Student: The target is DNA-directed RNA polymerase II subunit RPB4.

Target sequence: VLTEQEEDSSQLQFPQEFESAETLLNSEVHMLLEHRKSQNENADDEQELSEVFMKTLNYTQRFSRFKNRETITSVRGLLLQKDLHKFELASLANLCPETAEEAKALVPSLEGRFEDEDLQQVLEDIQTKRSFQ

Starting minibinder: SAESFLDLLGMSREEARAFFEFFFGPASEKAIDAFIRFLAGDEEALEEFLEELENASEEEKSIFLFFYLFYLEFKPSQ

Predicted structure:
Amino acid sequence: VLTEQEEDSSQLQFPQEFESAETLLNSEVHMLLEHRKSQNENADDEQELSEVFMKTLNYTQRFSRFKNRETITSVRGLLLQKDLHKFELASLANLCPETAEEAKALVPSLEGRFEDEDLQQVLEDIQTKRSFQ
Amino acid sequence: SAESFLDLLGMSREEARAFFEFFFGPASEKAIDAFIRFLAGDEEALEEFLEELENASEEEKSIFLFFYLFYLEFKPSQ
Repeated sequence: VLTEQEEDSSQLQFPQEFESAETLLNSEVHMLLEHRKSQNENADDEQELSEVFMKTLNYTQRFSRFKNRETITSVRGLLLQKDLHKFELASLANLCPETAEEAKALVPSLEGRFEDEDLQQVLEDIQTKRSFQ
Repeated sequence: SAESFLDLLGMSREEARAFFEFFFGPASEKAIDAFIRFLAGDEEALEEFLEELENASEEEKSIFLFFYLFYLEFKPSQ
């Protein structure tokens, strides 16, 4: 019984049905919601968007770091070239830290896996892509 | 009693269902129903949800995963 379940730190086994799923960024969820909103408007003007839909749209917009699909794809492509777990990738893209020190503080699993210079370059590349969006 | 994940989001079950149904459309109704019951604290609904998830598109699975991860972050510690 003492597998230290309470210290299991909210770790749960992922159901295998999610192994093929992507860990969506806040920006990606926001774009999907915007797309659904546009589809609703173009279908005809009958449906009012629910309050819950609007709350979710506003939340994801507030925390969205990227404005368009091209930028998101570019950032994902950049990050996929690195040896990152998909949760680390999503965290870095969602948070967009400015320095390697900040990144390691926010995503501790990065500690000891990257040279600070390499991590710093990745973060700067992300900021460059954000500046051209 | 205990707060459900839906309570933390400020959503009733009916509001959550309307959100997912609008977002995914009718083809995923059973998966949506099971997921809502799971988020509301019915842990036995998880198995039913996973069975229905097998028929979901990759986009639908990714959206469900997004909300499942929020659930894991806010659930009581084990």

All structures and binding changes here come from a model's prediction and assessment of each interface, not from measurement.

The first design makes two binder replacements, Glu15→Leu in helix 2 and Phe67→Leu in helix 5. Glu15 rests on target Val52 near the like-charged Glu51, and Phe67 grazes target Thr56. What happens?

Tutor: Predicted binding is reduced, and the binder has no reliable placement. Any relief of charge repulsion seems outweighed, though neither replacement can be singled out.

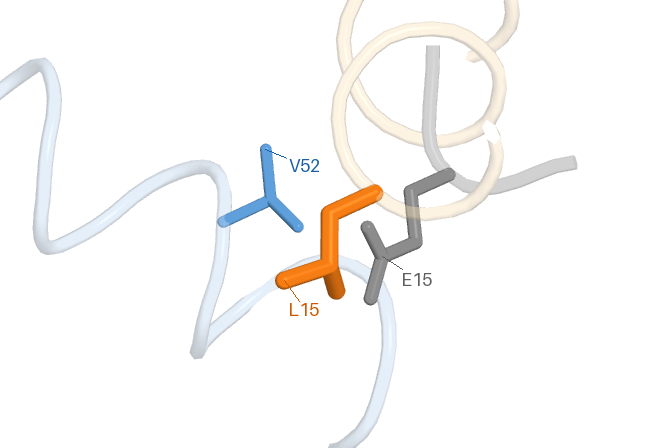
Glu15→Leu beside target Val52, with the old side chain gray, the new one orange and target residues blue. In every panel, a dashed line is a polar contact in that particular model; some don't hold up in repeat predictions, and the text doesn't count them.

Student: What about Glu15→Arg with Lys61→Val, again from the start? Lys61, in helix 5, brushes target Glu17, Phe18, Ser20 and Ala21.

Tutor: This scores below the starting design. Arginine could complement target Glu51, but the docking is too uncertain to show such a pairing.

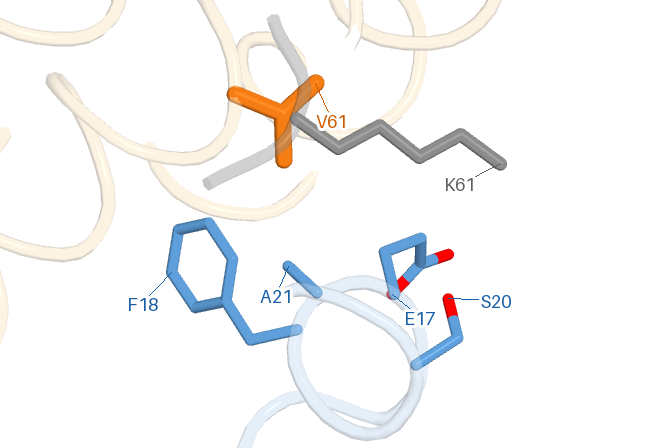
Lys61→Val near target Glu17, Phe18, Ser20 and Ala21.

Student: And Phe23→Met? This helix 2 ring lies against target Leu33 and Arg36, with a backbone hydrogen bond to the latter.

Tutor: It is predicted to strengthen binding greatly, giving the best design so far. Met23 keeps those contacts and adds target Leu32 and Phe53. The binder shifts, and its Leu9 and Glu15 gain hydrogen bonds to target Lys55 and Glu51, respectively. A flexible hydrophobic chain probably fits this patch better than a rigid ring.

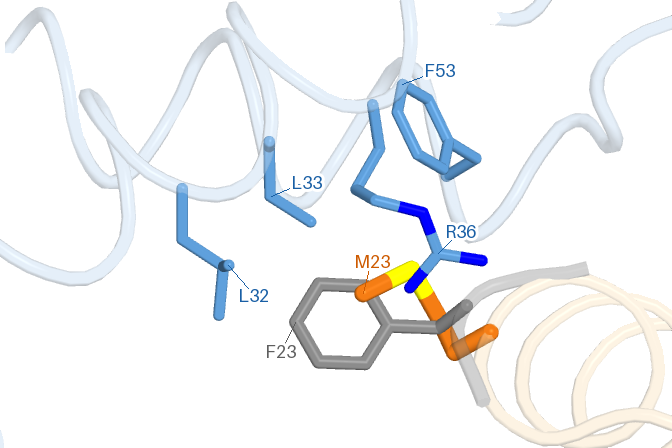
Phe23→Met among target Leu32, Leu33, Arg36 and Phe53.

Student: Keeping Met23, what do Phe67→Asp and Gln78→His do? Phe67 now sits against target Thr56, while the terminal Gln78 skims target Glu4 and Gln5.

Tutor: Predicted binding drops sharply, with no dependable pose. Burying a charge in place of a ring may be costly, but that effect isn't isolated.

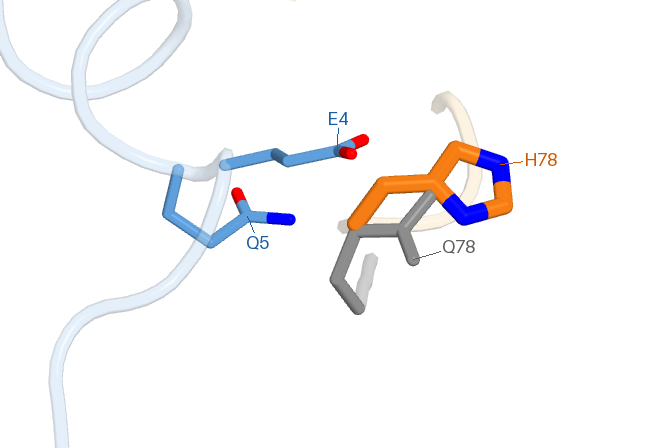
Gln78→His near target Glu4 and Gln5, with the variant laid onto the earlier pose.

Student: Phe19, in helix 2, nestles among target Leu33, Val52 and Phe53. How does Phe19→Tyr fare?

Tutor: It is computed to be highly unfavorable, and the binder's position becomes uncertain. The added hydroxyl probably suits these oily neighbors poorly.

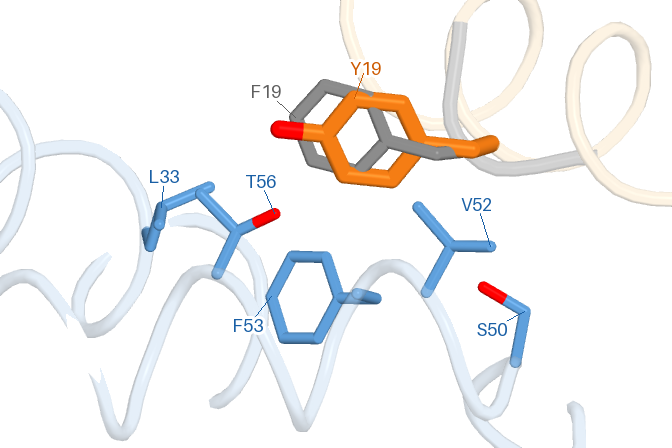
Phe19→Tyr near target Leu33, Val52 and Phe53.

Student: What about Glu15→Tyr? Glu15 now touches target Glu51 and hydrogen-bonds to its backbone.

Tutor: That scores far below the best design so far, with no trustworthy docking. Glutamate's hydrogen bond may be worth more than the repulsion costs.

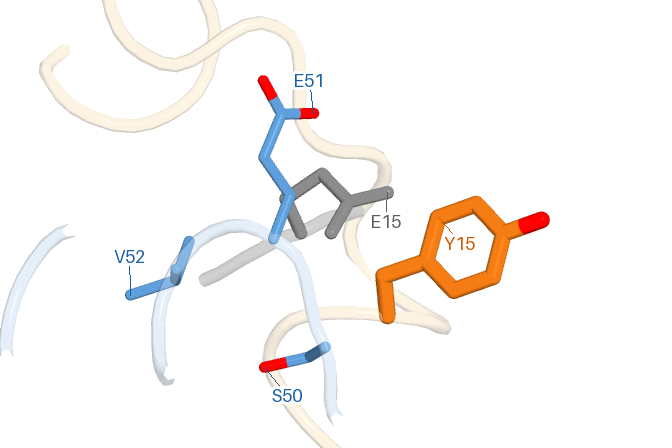
Glu15→Tyr near target Ser50, Glu51 and Val52.

Student: Ile63, in helix 5, leans on target Leu32. What follows from Ile63→Ser?

Tutor: Predicted binding is greatly reduced, and no clear pose emerges. Small, polar serine probably cannot replace that hydrophobic contact.

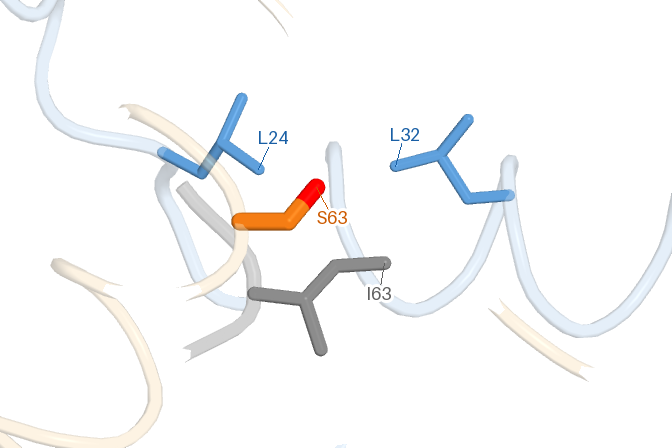
Ile63→Ser beside target Leu24 and Leu32.

Student: And Ala18→Leu with Lys75→Glu? Ala18, in helix 2, just reaches target Ser50; loop residue Lys75 has no steady partner.

Tutor: The pair is predicted to weaken binding markedly. Neither new side chain adds a contact, and binder Glu15 loses its hydrogen bond, so the harm may be indirect.

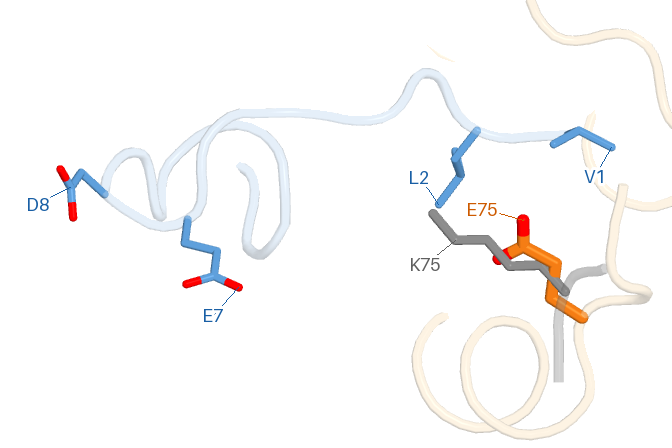
Lys75→Glu with target Val1, Leu2, Glu7 and Asp8.

Student: Phe22, in helix 2, contacts target Asn40, Gln47, Leu49 and Phe53, with a backbone hydrogen bond to Arg36. What about Phe22→Ile?

Tutor: It scores far lower. Of those partners, Ile22 keeps only Phe53, suggesting that the ring's breadth is needed to span this surface.

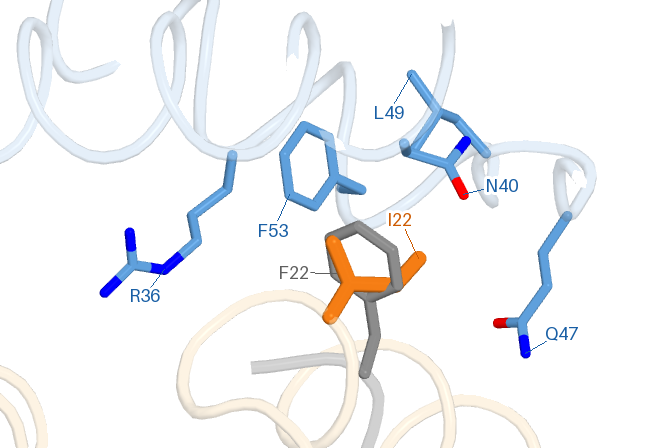
Phe22→Ile among target Arg36, Asn40, Gln47, Leu49 and Phe53.

Student: How about Leu8→Tyr with Ile63→Leu? Leu8, in helix 1, has no lasting contact, while Ile63 meets target Leu32.

Tutor: Predicted binding falls steeply. Tyr8 stays unengaged, Leu63 moves to target Leu24, and binder Phe64 loses target Phe18. Shape may matter at position 63, though Tyr8 could contribute.

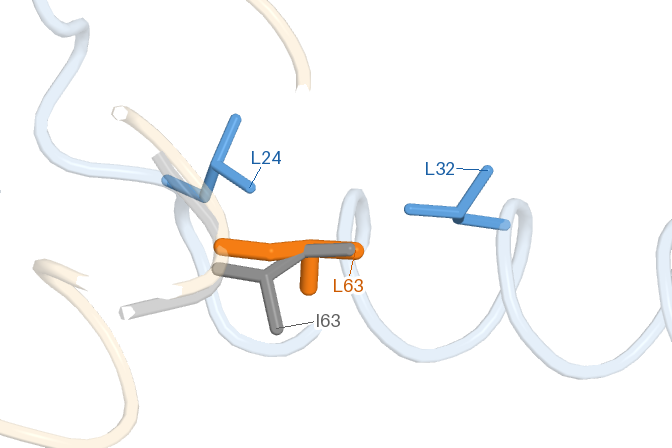
Ile63→Leu beside target Leu24 and Leu32.

Student: Suppose Glu15→Leu is paired with Lys61→Val? Glu15 bonds to target Glu51, and Lys61 now hydrogen-bonds to target Ser20 and touches Ala21.

Tutor: This is computed to be very unfavorable, leaving the placement unresolved. Neither new side chain can hydrogen-bond, which may explain it.

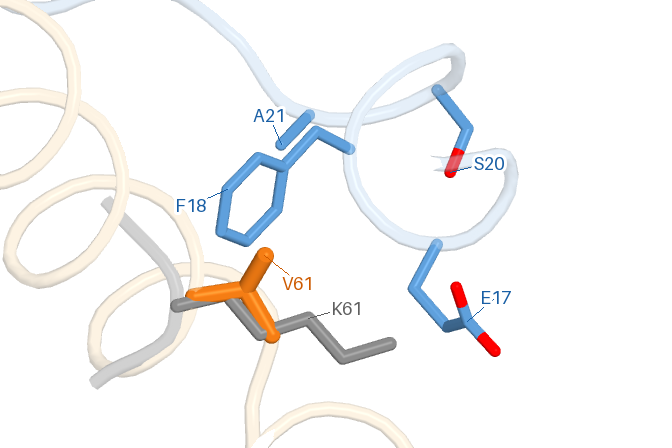
Lys61→Val near target Glu17, Phe18, Ser20 and Ala21.

Student: And Ser1→Tyr, at the binder's free tip, with Ile63→Val against target Leu32?

Tutor: Predicted binding is much reduced. Tyr1 finds no steady partner, Val63 only grazes target Leu24 and Leu32, and binder Glu15 and Met23 lose hydrogen bonds. Valine may be too short, although it doesn't act alone here.

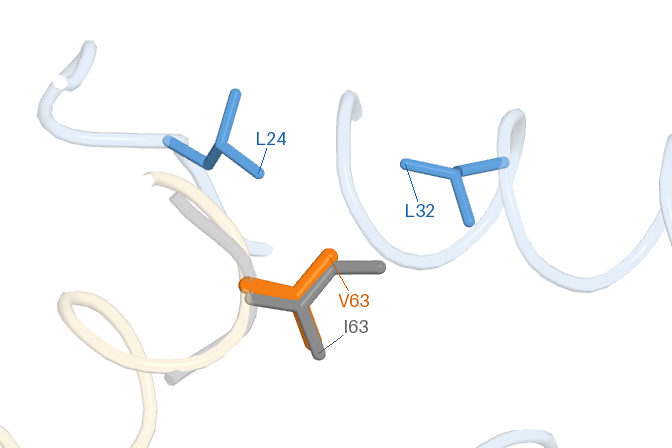
Ile63→Val beside target Leu24 and Leu32.

Student: What of Leu50→Trp with Phe67→Tyr? Leu50, in helix 4, covers target Pro15 and Glu17, and Phe67 meets target Thr56.

Tutor: The design scores far below the best so far and cannot be placed reliably. Either larger side chain might crowd the interface.

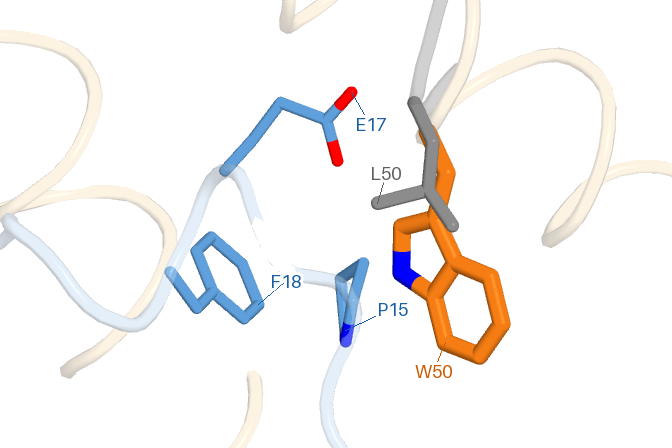
Leu50→Trp near target Pro15, Glu17 and Phe18.

Student: How do Ala18→Gly, beside target Ser50, and Phe19→Tyr, against target Leu33, Val52 and Phe53, fare together?

Tutor: They are predicted to weaken binding severely, with no settled pose. Tyr19 is already unfavorable alone, and glycine may also loosen the helix.

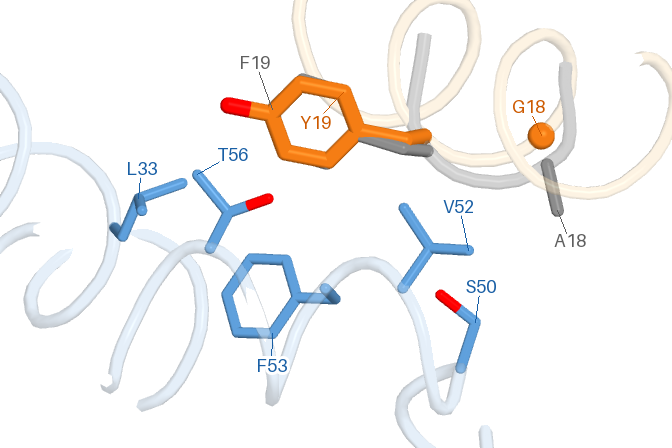
Phe19→Tyr and Ala18→Gly near target Leu33, Ser50, Val52 and Phe53.

Student: What about Phe66→Trp with Lys75→Arg? Phe66, in helix 5, touches target Val29 and Thr60; Lys75 has no regular contact.

Tutor: Predicted binding is improved, making this the best design so far. Trp66 keeps both contacts, adds target Leu24, Thr56 and Tyr59, and hydrogen-bonds to Asn26, though binder Met23 loses its backbone bond. Arg75 remains unengaged. The larger ring and its NH are a plausible explanation, but the replacements aren't separated.

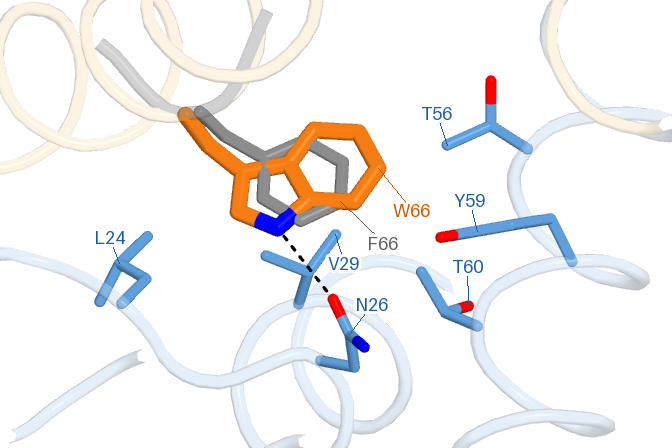
Phe66→Trp among target Leu24, Asn26, Val29, Thr56, Tyr59 and Thr60.

Student: With Trp66 and Arg75 carried forward, what does Met23→Ile do? Met23 now contacts target Leu33, Arg36 and Phe53.

Tutor: It is computed to be strongly unfavorable. Ile23 regains the backbone bond to Arg36 but lies against Leu33 alone. A new salt bridge from binder Glu59 to target Arg36 doesn't compensate. The branched chain probably lacks methionine's reach and flexibility.

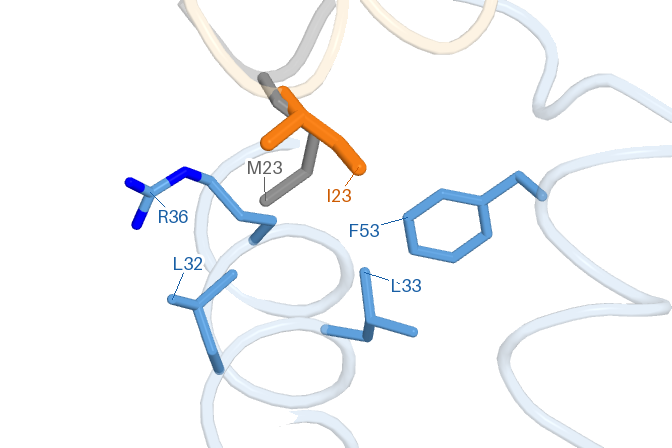
Met23→Ile among target Leu32, Leu33, Arg36 and Phe53.

Student: And Phe19→Tyr in this background, where Phe19 still meets target Leu33, Val52 and Phe53?

Tutor: It scores far lower. Tyr19 trades Leu33 for target Thr56, and binder Met23 loses Phe53. The hydroxyl seems to disturb their shared hydrophobic cluster.

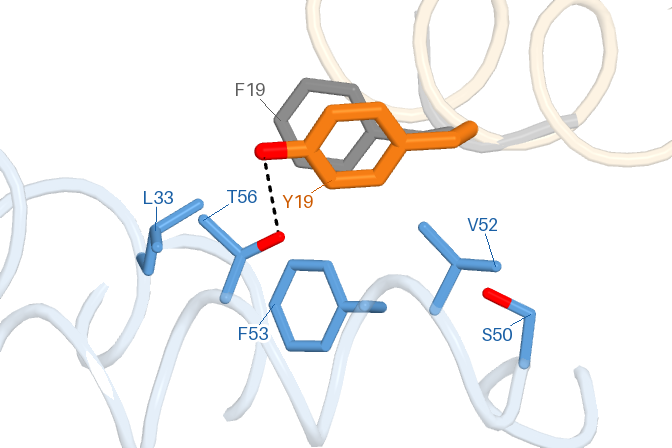
Phe19→Tyr near target Leu33, Val52, Phe53 and Thr56.

Student: What about Glu73→Pro in helix 5 and Pro76→Arg in the following loop? Neither original residue steadily touches the target.

Tutor: Predicted binding is greatly reduced. Both positions stay unengaged and some contacts appear elsewhere, so the contacts don't explain it. Proline may disrupt the helix.

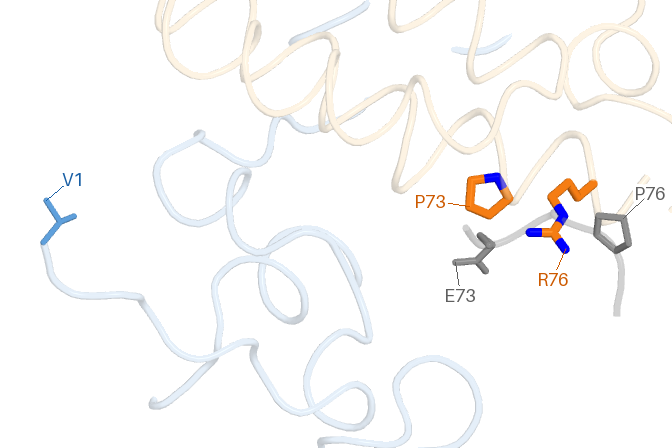
Glu73→Pro and Pro76→Arg with target Val1.

Student: And Ser4→Ile with Met23→Ile? Ser4, in helix 1, has no stable partner, while Met23 meets target Leu33, Arg36 and Phe53.

Tutor: This scores far below the best design so far. Ile4 reaches target Tyr59, and binder Asp7 forms a salt bridge with target Lys55. However, Ile23 exchanges packing against Arg36 for a backbone bond, and binder Phe19 loses Leu33. The helix 1 contacts apparently cannot offset isoleucine at position 23.

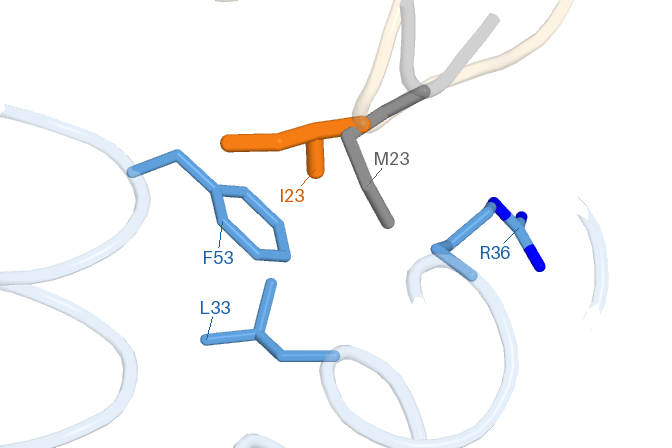
Met23→Ile beside target Leu33, Arg36 and Phe53.

Student: Which design is best overall?

Tutor: The one carrying Phe23→Met, Phe66→Trp and Lys75→Arg. It scores far above the start, with a confidently predicted interface.

Its sequence: SAESFLDLLGMSREEARAFFEFMFGPASEKAIDAFIRFLAGDEEALEEFLEELENASEEEKSIFLWFYLFYLEFRPSQ

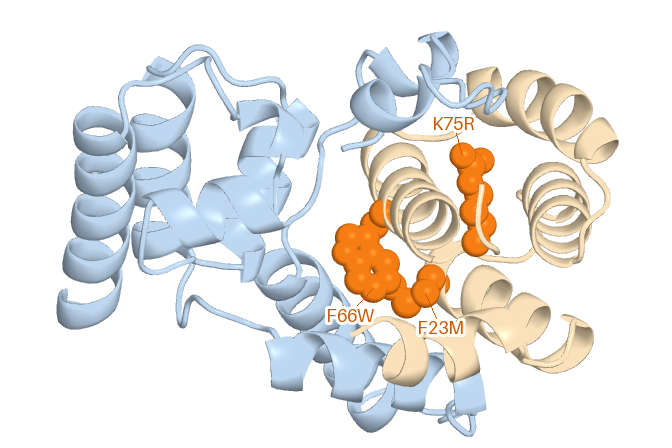
The final complex, with the target pale blue, the binder pale orange and the changed side chains Met23, Trp66 and Arg75 as orange spheres.

Student: What does this target want from a binder?

Tutor: The predictions favor closely fitted hydrophobic side chains. In binder helix 2, that means Phe19, a broad Phe22 and a flexible Met23 around target Leu33, Arg36 and Phe53, with Glu15 bonding to the backbone of target Glu51. In helix 5, they favor Ile63 against target Leu32 and probably a large, hydrogen-bonding Trp66 near target Asn26 and Val29. Binder Phe49, Leu53, Phe64, Leu65 and Tyr68 surround target Phe18, though no replacement tests them.

The predictions argue against tyrosine at 15 or 19, isoleucine at 22 or 23, and serine at 63. Paired replacements also suggest caution in changing Leu50, Lys61 or Phe67, or putting proline into helix 5.